Mutating a nanobody against a cytochrome c oxidase subunit

The starting design is a 124-residue nanobody that rests its three binding loops on a largely helical surface of a cytochrome c oxidase subunit from Neopterygii. Arg31 in CDR1 and Arg101 in CDR3 face an acidic patch formed by the target's Asp74 and Glu78. Tyr55 in CDR2 and Tyr102 in CDR3 lie against the target helix bearing His38 and Asn41.

Target sequence: MSETIEEKIKTYRTAPFDARFPNTNQTRNCYQNYLDFHRCNKALSSKGQDVAPCQWYQRVYKSLCPMGWVSKWDEQIENGNFPGKI

Starting nanobody: QVQLQESGGGLVQAGGSLRLSCTTSGFTMRRYGLSWFRQAPGEEREFVGAINWIYDITDYADSVKGRFTISRDNAKNTFYLQMNSLKTEDTAVYYCAKGPRYGIVRNPESYDYWGQGTQVTVSS

Predicted complex (target, then binder):
């Protein structure tokens, strides 16, 4: 099956990972999704709403983030000394 | 093993106050929220309020807002429900339940671990 040029450009530009620059993109995507998970949970919970939609961010950061970073950040969240704004 | 036990229920006159306690074990209070529910005879369990310390959030049913306050004492593994300006319609068995790690959930069917319940009776 052949793709149009526009379809190929769209697929290339929406690729979630660029192997040429793995550390910078992956690190930023990891951290941003971790923040978004907690911001989503906090915002929806404050409104008394179901937090299930926030699980998307968790699935993403669990796939992108080293387990050691997540463990440290989770401890900081629990201790109230996480440096990110949430 | 997760355990929750309520105490502090009793008979109180309308307009009065009562403080319930929920002593917990088998889970870390810093990691999980806690919810209070109540059930009058012939009715389903009704959400009263919940707290999750991770985001310093609380949520209360409209029927109790401004009258009830949830607090905790981590050193004693205990949560409290301070009930002020009590009304006869507050008469019920009150339950605490282990909340989710993140956020708050109002639906009682989402909870797996409950205390035994404590009776609060508000007389006119």
């Amino acid at each position: 099956m052949s793709e149009t040029i526009e379809e190929k450009i769209k697929t290339y530009r929406t690729a979630p990972f660029d192997a040429r620059f793995p550390n910078t993109n992956q690190t930023r995507n990891c951290y941003q999704n971790y923040l978004d998970f907690h911001r989503c949970n906090k915002a929806l919970s404050s409104k008394g709403q179901d937090v299930a939609p926030c699980q998307w961010y968790q699935r993403v950061y669990k796939s992108l983030c080293p387990m050691g970073w997540v463990s440290k950040w989770d401890e900081q969240i629990e201790n109230g000394n996480f440096p990110g704004k949430i | 093993q997760v355990q929750l036990q309520e105490s502090g229920g009793g008979l109180v006159q309308a307009g009065g106050s009562l403080r319930l306690s929920c002593t917990t074990s088998g889970f870390t209070m810093r990691r999980y929220g806690l919810s209070w529910f109540r059930q009058a005879p012939g009715e389903e369990r009704e959400f009263v309020g919940a707290i999750n310390w991770i985001y310093d959030i609380t949520d209360y049913a409209d029927s109790v807002k401004g009258r009830f306050t949830i607090s905790r004492d981590n050193a004693k593994n205990t949560f409290y429900l301070q009930m002020n300006s009590l009304k006869t319609e507050d008469t019920a068995v009150y339950y605490c339940a282990k909340g989710p790690r993140y956020g708050i959930v109002r639906n009682p069917e989402s909870y797996d671990y409950w205390g035994q319940g404590t009776q609060v009776t508000v007389s006119s």

All structures and effects on binding described here are computed predictions, not measurements. Numbering is sequential along each chain rather than by an antibody scheme, and residues belong to the nanobody unless assigned to the target. Each trial is compared with the template, the best design so far.

Trial 1 changes tyrosine 55 to asparagine, tyrosine 102 to isoleucine and glycine 103 to glutamine, and is expected to reduce affinity. In the template, Tyr55 hydrogen-bonds to target His38, and Tyr102 lies against target Phe37, His38 and Asn41. The variant cannot be placed reliably. Losing both rings may remove too much contact surface, though no mutation is tested alone.

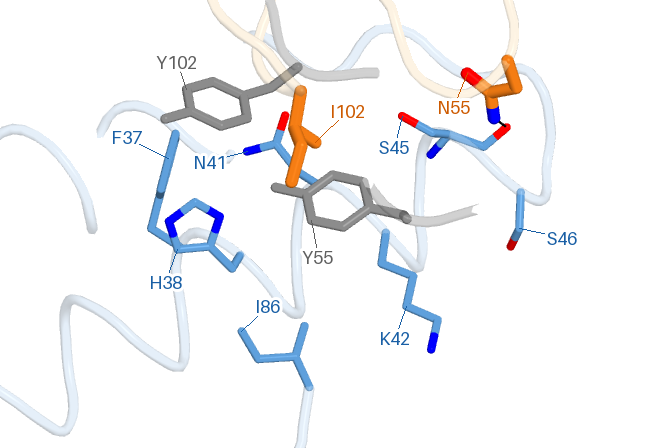
Tyrosine 102 to isoleucine and tyrosine 55 to asparagine near target Phe37, His38 and Asn41, with old side chains gray, new ones orange and target residues blue. The close-ups each come from a single predicted structure, whose polar contacts are dashed; the description keeps to bonds found in a majority of the models.

Trial 2, arginine 31 to lysine, is predicted to be harmless. Lysine keeps the positive charge and still touches target Glu78, although the salt bridge is lost. That bridge seems to matter little in this pose, and the template stays unchanged.

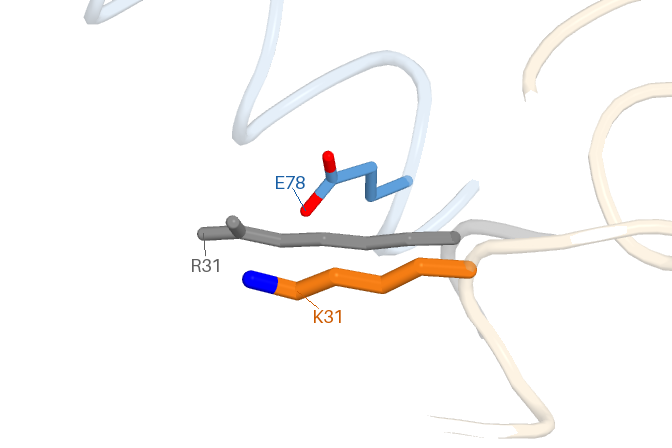
Arginine 31 to lysine beside target Glu78.

Trial 3 combines tryptophan 53 to leucine, tyrosine 102 to phenylalanine and aspartate 112 to alanine, and is expected to enhance affinity. Position 53 gives up its contact with target Glu78, while position 112 has no lasting contact either way. Phe102 stays on target Phe37 and His38, reaches target Asp74 and makes a backbone hydrogen bond to target Asn41. The ring may settle better without its hydroxyl, but the credit cannot be divided. All three mutations are carried forward.

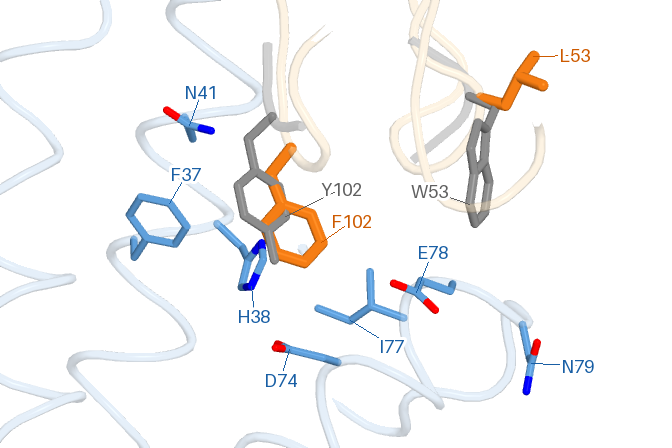
Tyrosine 102 to phenylalanine and tryptophan 53 to leucine, with target Phe37, His38, Asp74 and Glu78.

Trial 4, tyrosine 55 to tryptophan, scores far below the template. Tyr55 hydrogen-bonds to target His38 and leans on target Asn41 and Lys42. Tryptophan, bulkier and lacking the hydroxyl, yields no dependable pose, which suggests that being aromatic is not enough here.

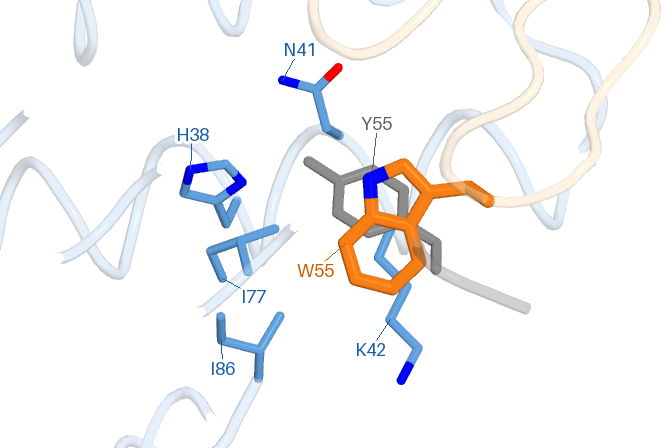
Tyrosine 55 to tryptophan among target His38, Asn41 and Lys42.

Trial 5, arginine 101 to proline, is expected to hurt. Arginine forms salt bridges with target Asp74 and Glu78, whereas proline makes no lasting contact. Arg30 now engages target Glu78, apparently without making up for the lost charge pairing. Proline may also constrain the loop.

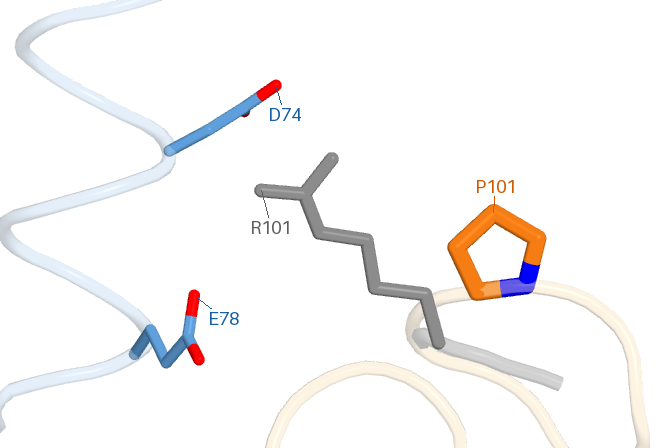
Arginine 101 to proline opposite target Asp74 and Glu78.

Trial 6 changes aspartate 59 to leucine and isoleucine 104 to tyrosine, giving a poorer predicted binder. Both new side chains touch target Gly48, and Tyr104 hydrogen-bonds to the backbone of target Gly48 and Gln49. Meanwhile, Phe102 loses its backbone bond to target Asn41. These mixed changes do not clearly explain the decline.

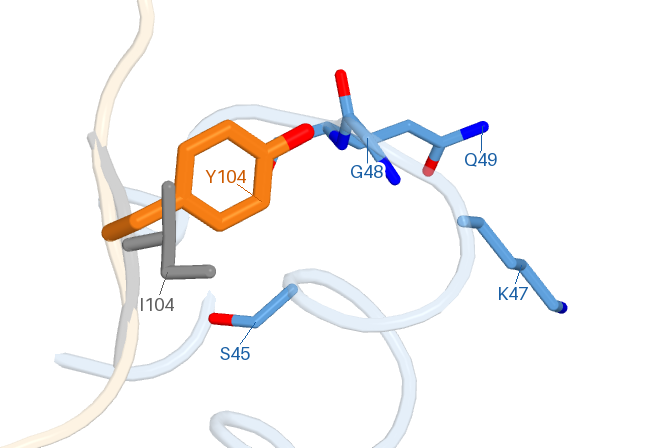
Isoleucine 104 to tyrosine near target Ser45, Gly48 and Gln49.

Trial 7, tyrosine 55 to leucine, is expected to reduce affinity sharply. No trustworthy pose emerges. Leucine is hydrophobic, but it offers neither a flat ring to lay on target Asn41 and Lys42 nor a hydroxyl for target His38, and either loss could matter.

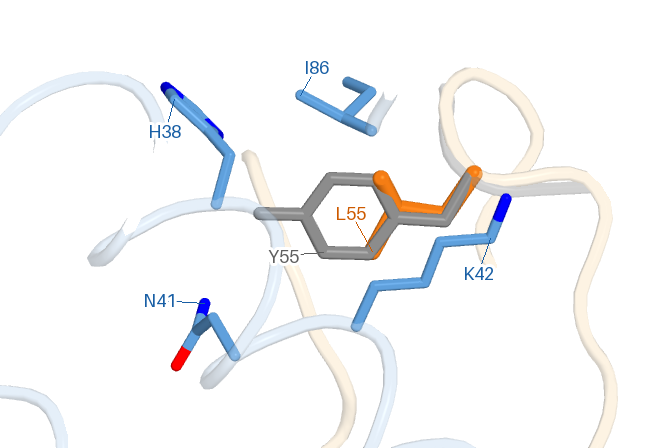
Tyrosine 55 to leucine, laid onto the earlier design's pose, with target His38, Asn41 and Lys42.

Trial 8, tyrosine 55 to lysine, is predicted to be very harmful. The placement is again uncertain. Lysine can donate hydrogen bonds, but its flexible chain probably cannot reproduce the way tyrosine holds a polar tip on a rigid ring.

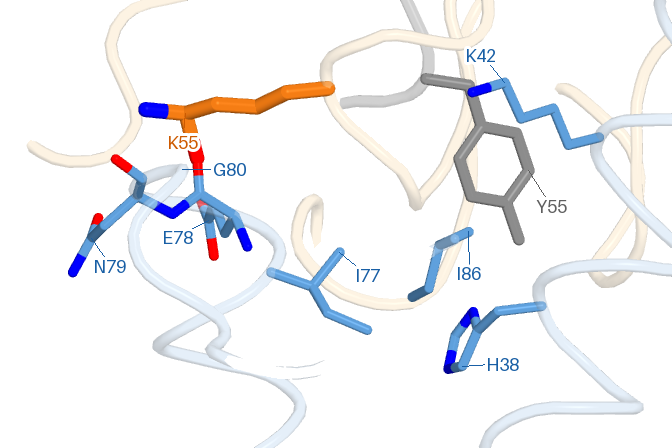
Tyrosine 55 to lysine, with target His38, Lys42, Glu78 and Ile86.

Trial 9 changes isoleucine 57 to tyrosine, phenylalanine 102 to histidine and valine 105 to leucine, and scores far below the template. Before the change, Ile57 sits on target Ser45 and Val105 only grazes target Val51. Afterward there is no reliable pose to inspect. A more polar ring beside target Phe37 could be responsible, as could extra bulk at the other positions.

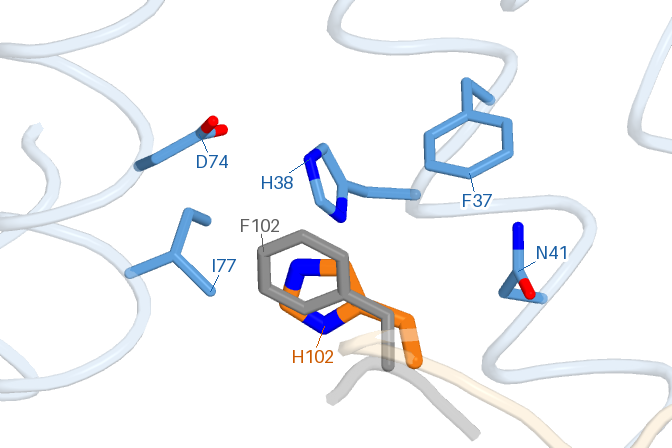
Phenylalanine 102 to histidine near target Phe37, His38 and Asp74.

Trial 10 combines leucine 53 to tryptophan, isoleucine 57 to valine and phenylalanine 102 to tyrosine, and is expected to hurt. Trp53 finds no stable contact, and Val57 stays on target Ser45. Tyr102 loses the contact with target Asp74 and the backbone bond to target Asn41. This echoes trial 3 in pointing toward phenylalanine, again without isolating it.

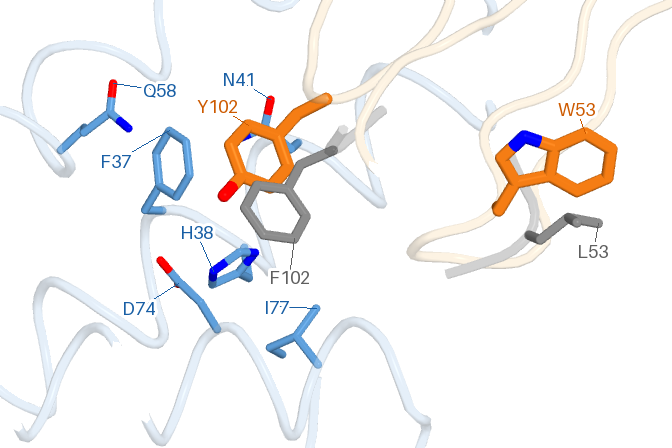
Phenylalanine 102 to tyrosine and leucine 53 to tryptophan, with target Phe37, His38, Asn41 and Asp74.

Trial 11, arginine 30 to lysine, is predicted to be helpful. Arg30 only brushes target Glu78, whereas Lys30 bonds to it backbone to backbone and rests against target Asn79. Arg31 trades its salt bridge for a similar backbone bond, and Met29 also meets target Glu78, although Phe102 loses its bond to target Asn41. Since the charge is unchanged, the gain probably comes from a closer seating of CDR1. Lys30 joins the template.

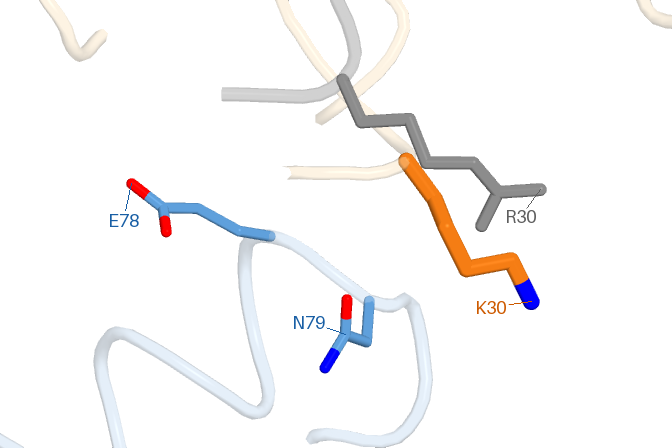
Arginine 30 to lysine beside target Glu78 and Asn79.

Trial 12, arginine 31 to lysine, scores below the new template. Lysine still touches target Glu78, but the backbone bonds from positions 30 and 31 disappear, along with the Met29 contact. The mutation that is neutral in trial 2 thus carries a cost here, perhaps because arginine now supports the loop's new arrangement.

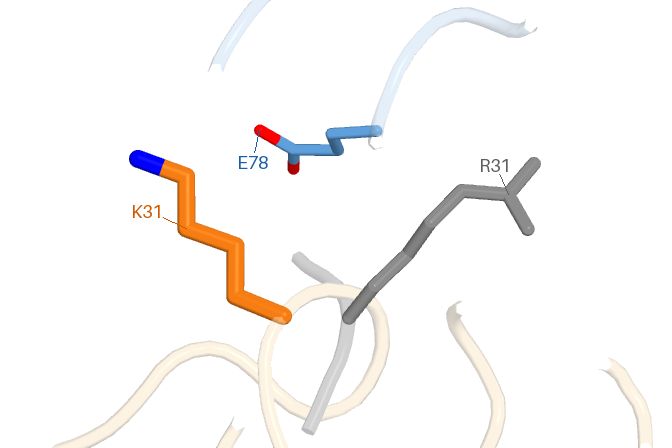
Arginine 31 to lysine at target Glu78, with the old binder laid onto the new pose.

Trial 13, arginine 31 to glutamine, is expected to reduce affinity. Glutamine hydrogen-bonds to target Glu78, yet the same backbone pairing is lost. A side-chain bond appears to be a poor substitute for it.

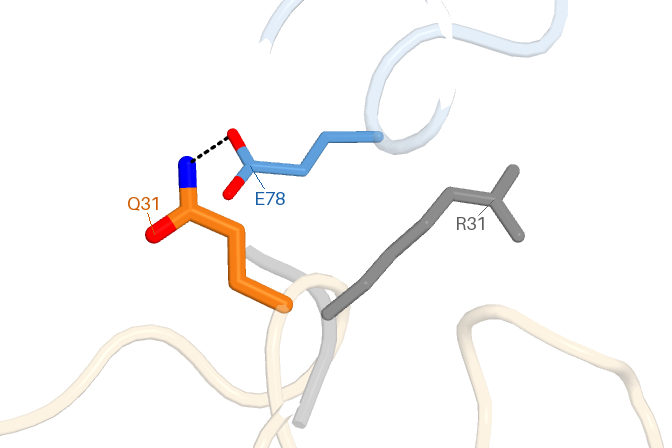
Arginine 31 to glutamine at target Glu78, with the old binder laid onto the new pose.

Trial 14, methionine 29 to serine, scores about level with the template. Methionine's packing against target Glu78 gives way to a hydrogen bond from serine, while Lys30 loses its backbone bond. The gains and losses may cancel, and the mutation is not adopted.

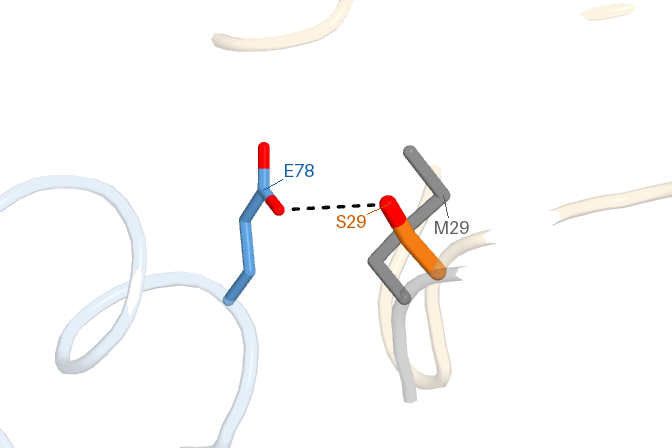
Methionine 29 to serine next to target Glu78.

Trial 15, isoleucine 57 to valine, gives a better predicted binder. Valine, one carbon smaller, stays on target Ser45 and Ser46 but leaves target Lys42. Phe102 regains its backbone bond to target Asn41 and reaches target Glu78, while Ile104 loses its bond to target Ser45. The smaller side chain may let the neighboring loop settle. Val57 is kept, and now looks an unlikely cause of the decline in trial 10.

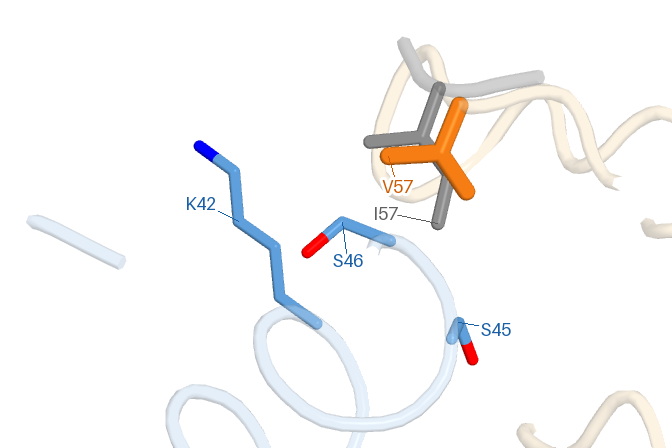
Isoleucine 57 to valine, with target Lys42, Ser45 and Ser46.

Trial 16 pairs arginine 31 to lysine with arginine 101 to proline, and is expected to hurt greatly. CDR1 loses its backbone bonds to target Glu78, and position 101 loses its salt bridges to target Asp74 and Glu78. The separate costs seen in trials 5 and 12 appear to accumulate on the same acidic patch.

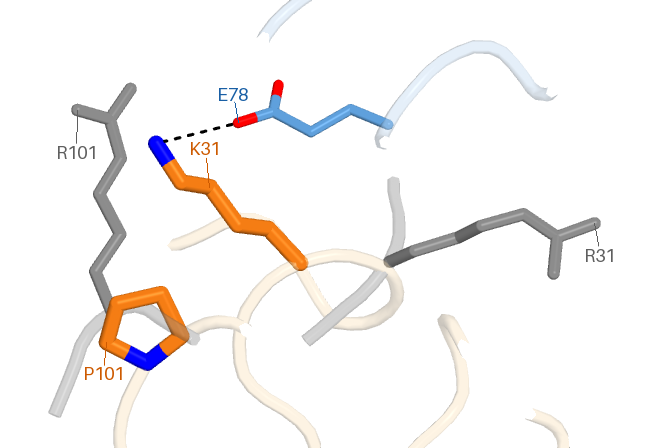
Arginine 31 to lysine and arginine 101 to proline near target Glu78, with the old binder laid onto the new pose.

Trial 17 changes methionine 29 to serine and glycine 103 to valine, and is expected to enhance affinity. Ser29 remains against target Glu78. Where glycine hardly reaches target Val51, valine presses on both target Asn41 and Val51, though Phe102 and Arg106 lose hydrogen bonds. Because Ser29 alone is neutral on an earlier template, the added packing of Val103 is the likelier cause. Both mutations are carried forward.

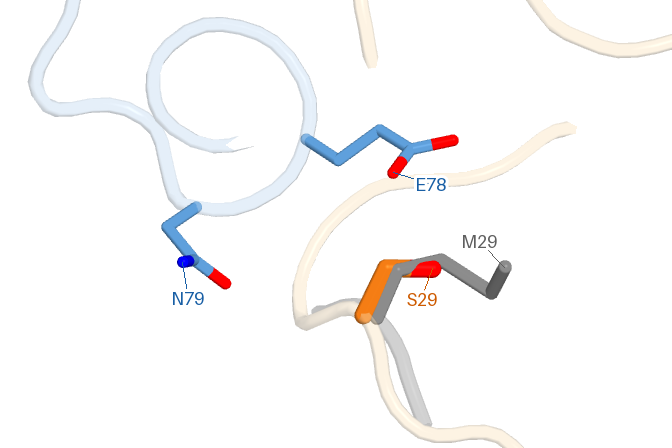
Methionine 29 to serine beside target Glu78 and Asn79.

Trial 18 combines threonine 28 to glycine, tyrosine 55 to tryptophan and valine 103 to tyrosine, giving a much poorer predicted binder. Thr28 only skims target Asn79, but Tyr55 now hydrogen-bonds to target His38 and Asn41. The variant has no convincing pose. Given trial 4, Trp55 could account for this alone.

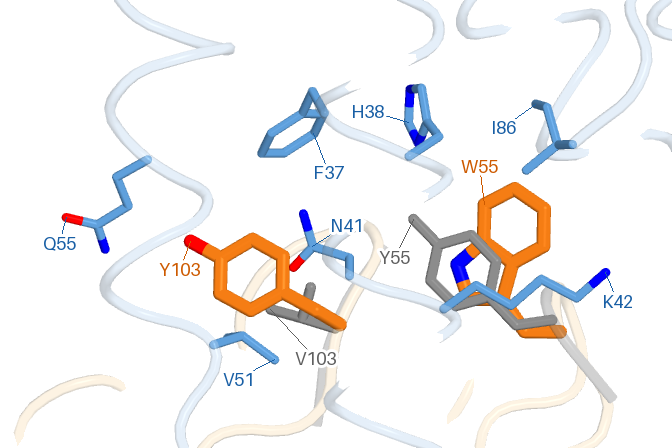
Tyrosine 55 to tryptophan and valine 103 to tyrosine, with target His38, Asn41 and Val51.

Trial 19 changes serine 29 to leucine, arginine 31 to asparagine and valine 103 to tyrosine, and scores far below the template. The complex cannot be modelled with confidence. Asn31 may loosen the hold on target Glu78, and Tyr103 may be too large for the space by target Asn41 and Val51, but the effects cannot be separated.

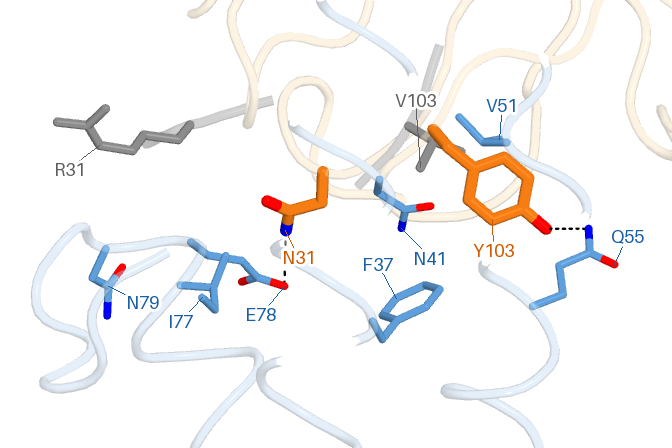
Valine 103 to tyrosine and arginine 31 to asparagine, with target Asn41, Val51 and Glu78.

The best design overall comes from trial 17. It carries Ser29, Lys30, Leu53, Val57, Phe102, Val103 and Ala112, has a confidently modelled interface, and is a far better predicted binder than the start.

Final nanobody: QVQLQESGGGLVQAGGSLRLSCTTSGFTSKRYGLSWFRQAPGEEREFVGAINLIYDVTDYADSVKGRFTISRDNAKNTFYLQMNSLKTEDTAVYYCAKGPRFVIVRNPESYAYWGQGTQVTVSS

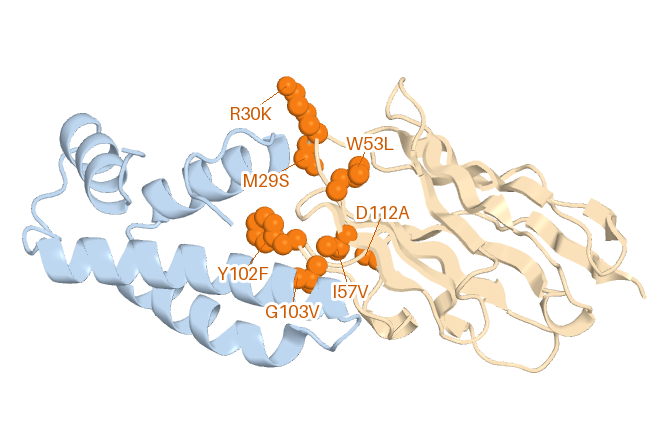
The final complex, with the target pale blue, the nanobody pale orange and the side chains that differ from the start as orange spheres.

At the target's acidic patch, the predictions favor an arginine at 101 to pair with target Asp74 and Glu78, together with Lys30 and Arg31, whose backbones bond to that of target Glu78. Position 29 accepts methionine or serine, and Ile54 rests on target Ile77, though no alternative is tested. Along the other target helix, they favor Tyr55, with its ring and hydroxyl at target His38 and Asn41, and a compact valine at 57. With less certainty, they also favor phenylalanine at 102 against target Phe37 and valine at 103 against target Val51.

The predictions argue most strongly against replacing Tyr55, whether with tryptophan, leucine or lysine. They also disfavor proline at 101 and, once Lys30 is present, lysine or glutamine at 31. Tyrosines at 57, 103 and 104 appear only in combinations that score below their templates, so large rings at those positions deserve caution.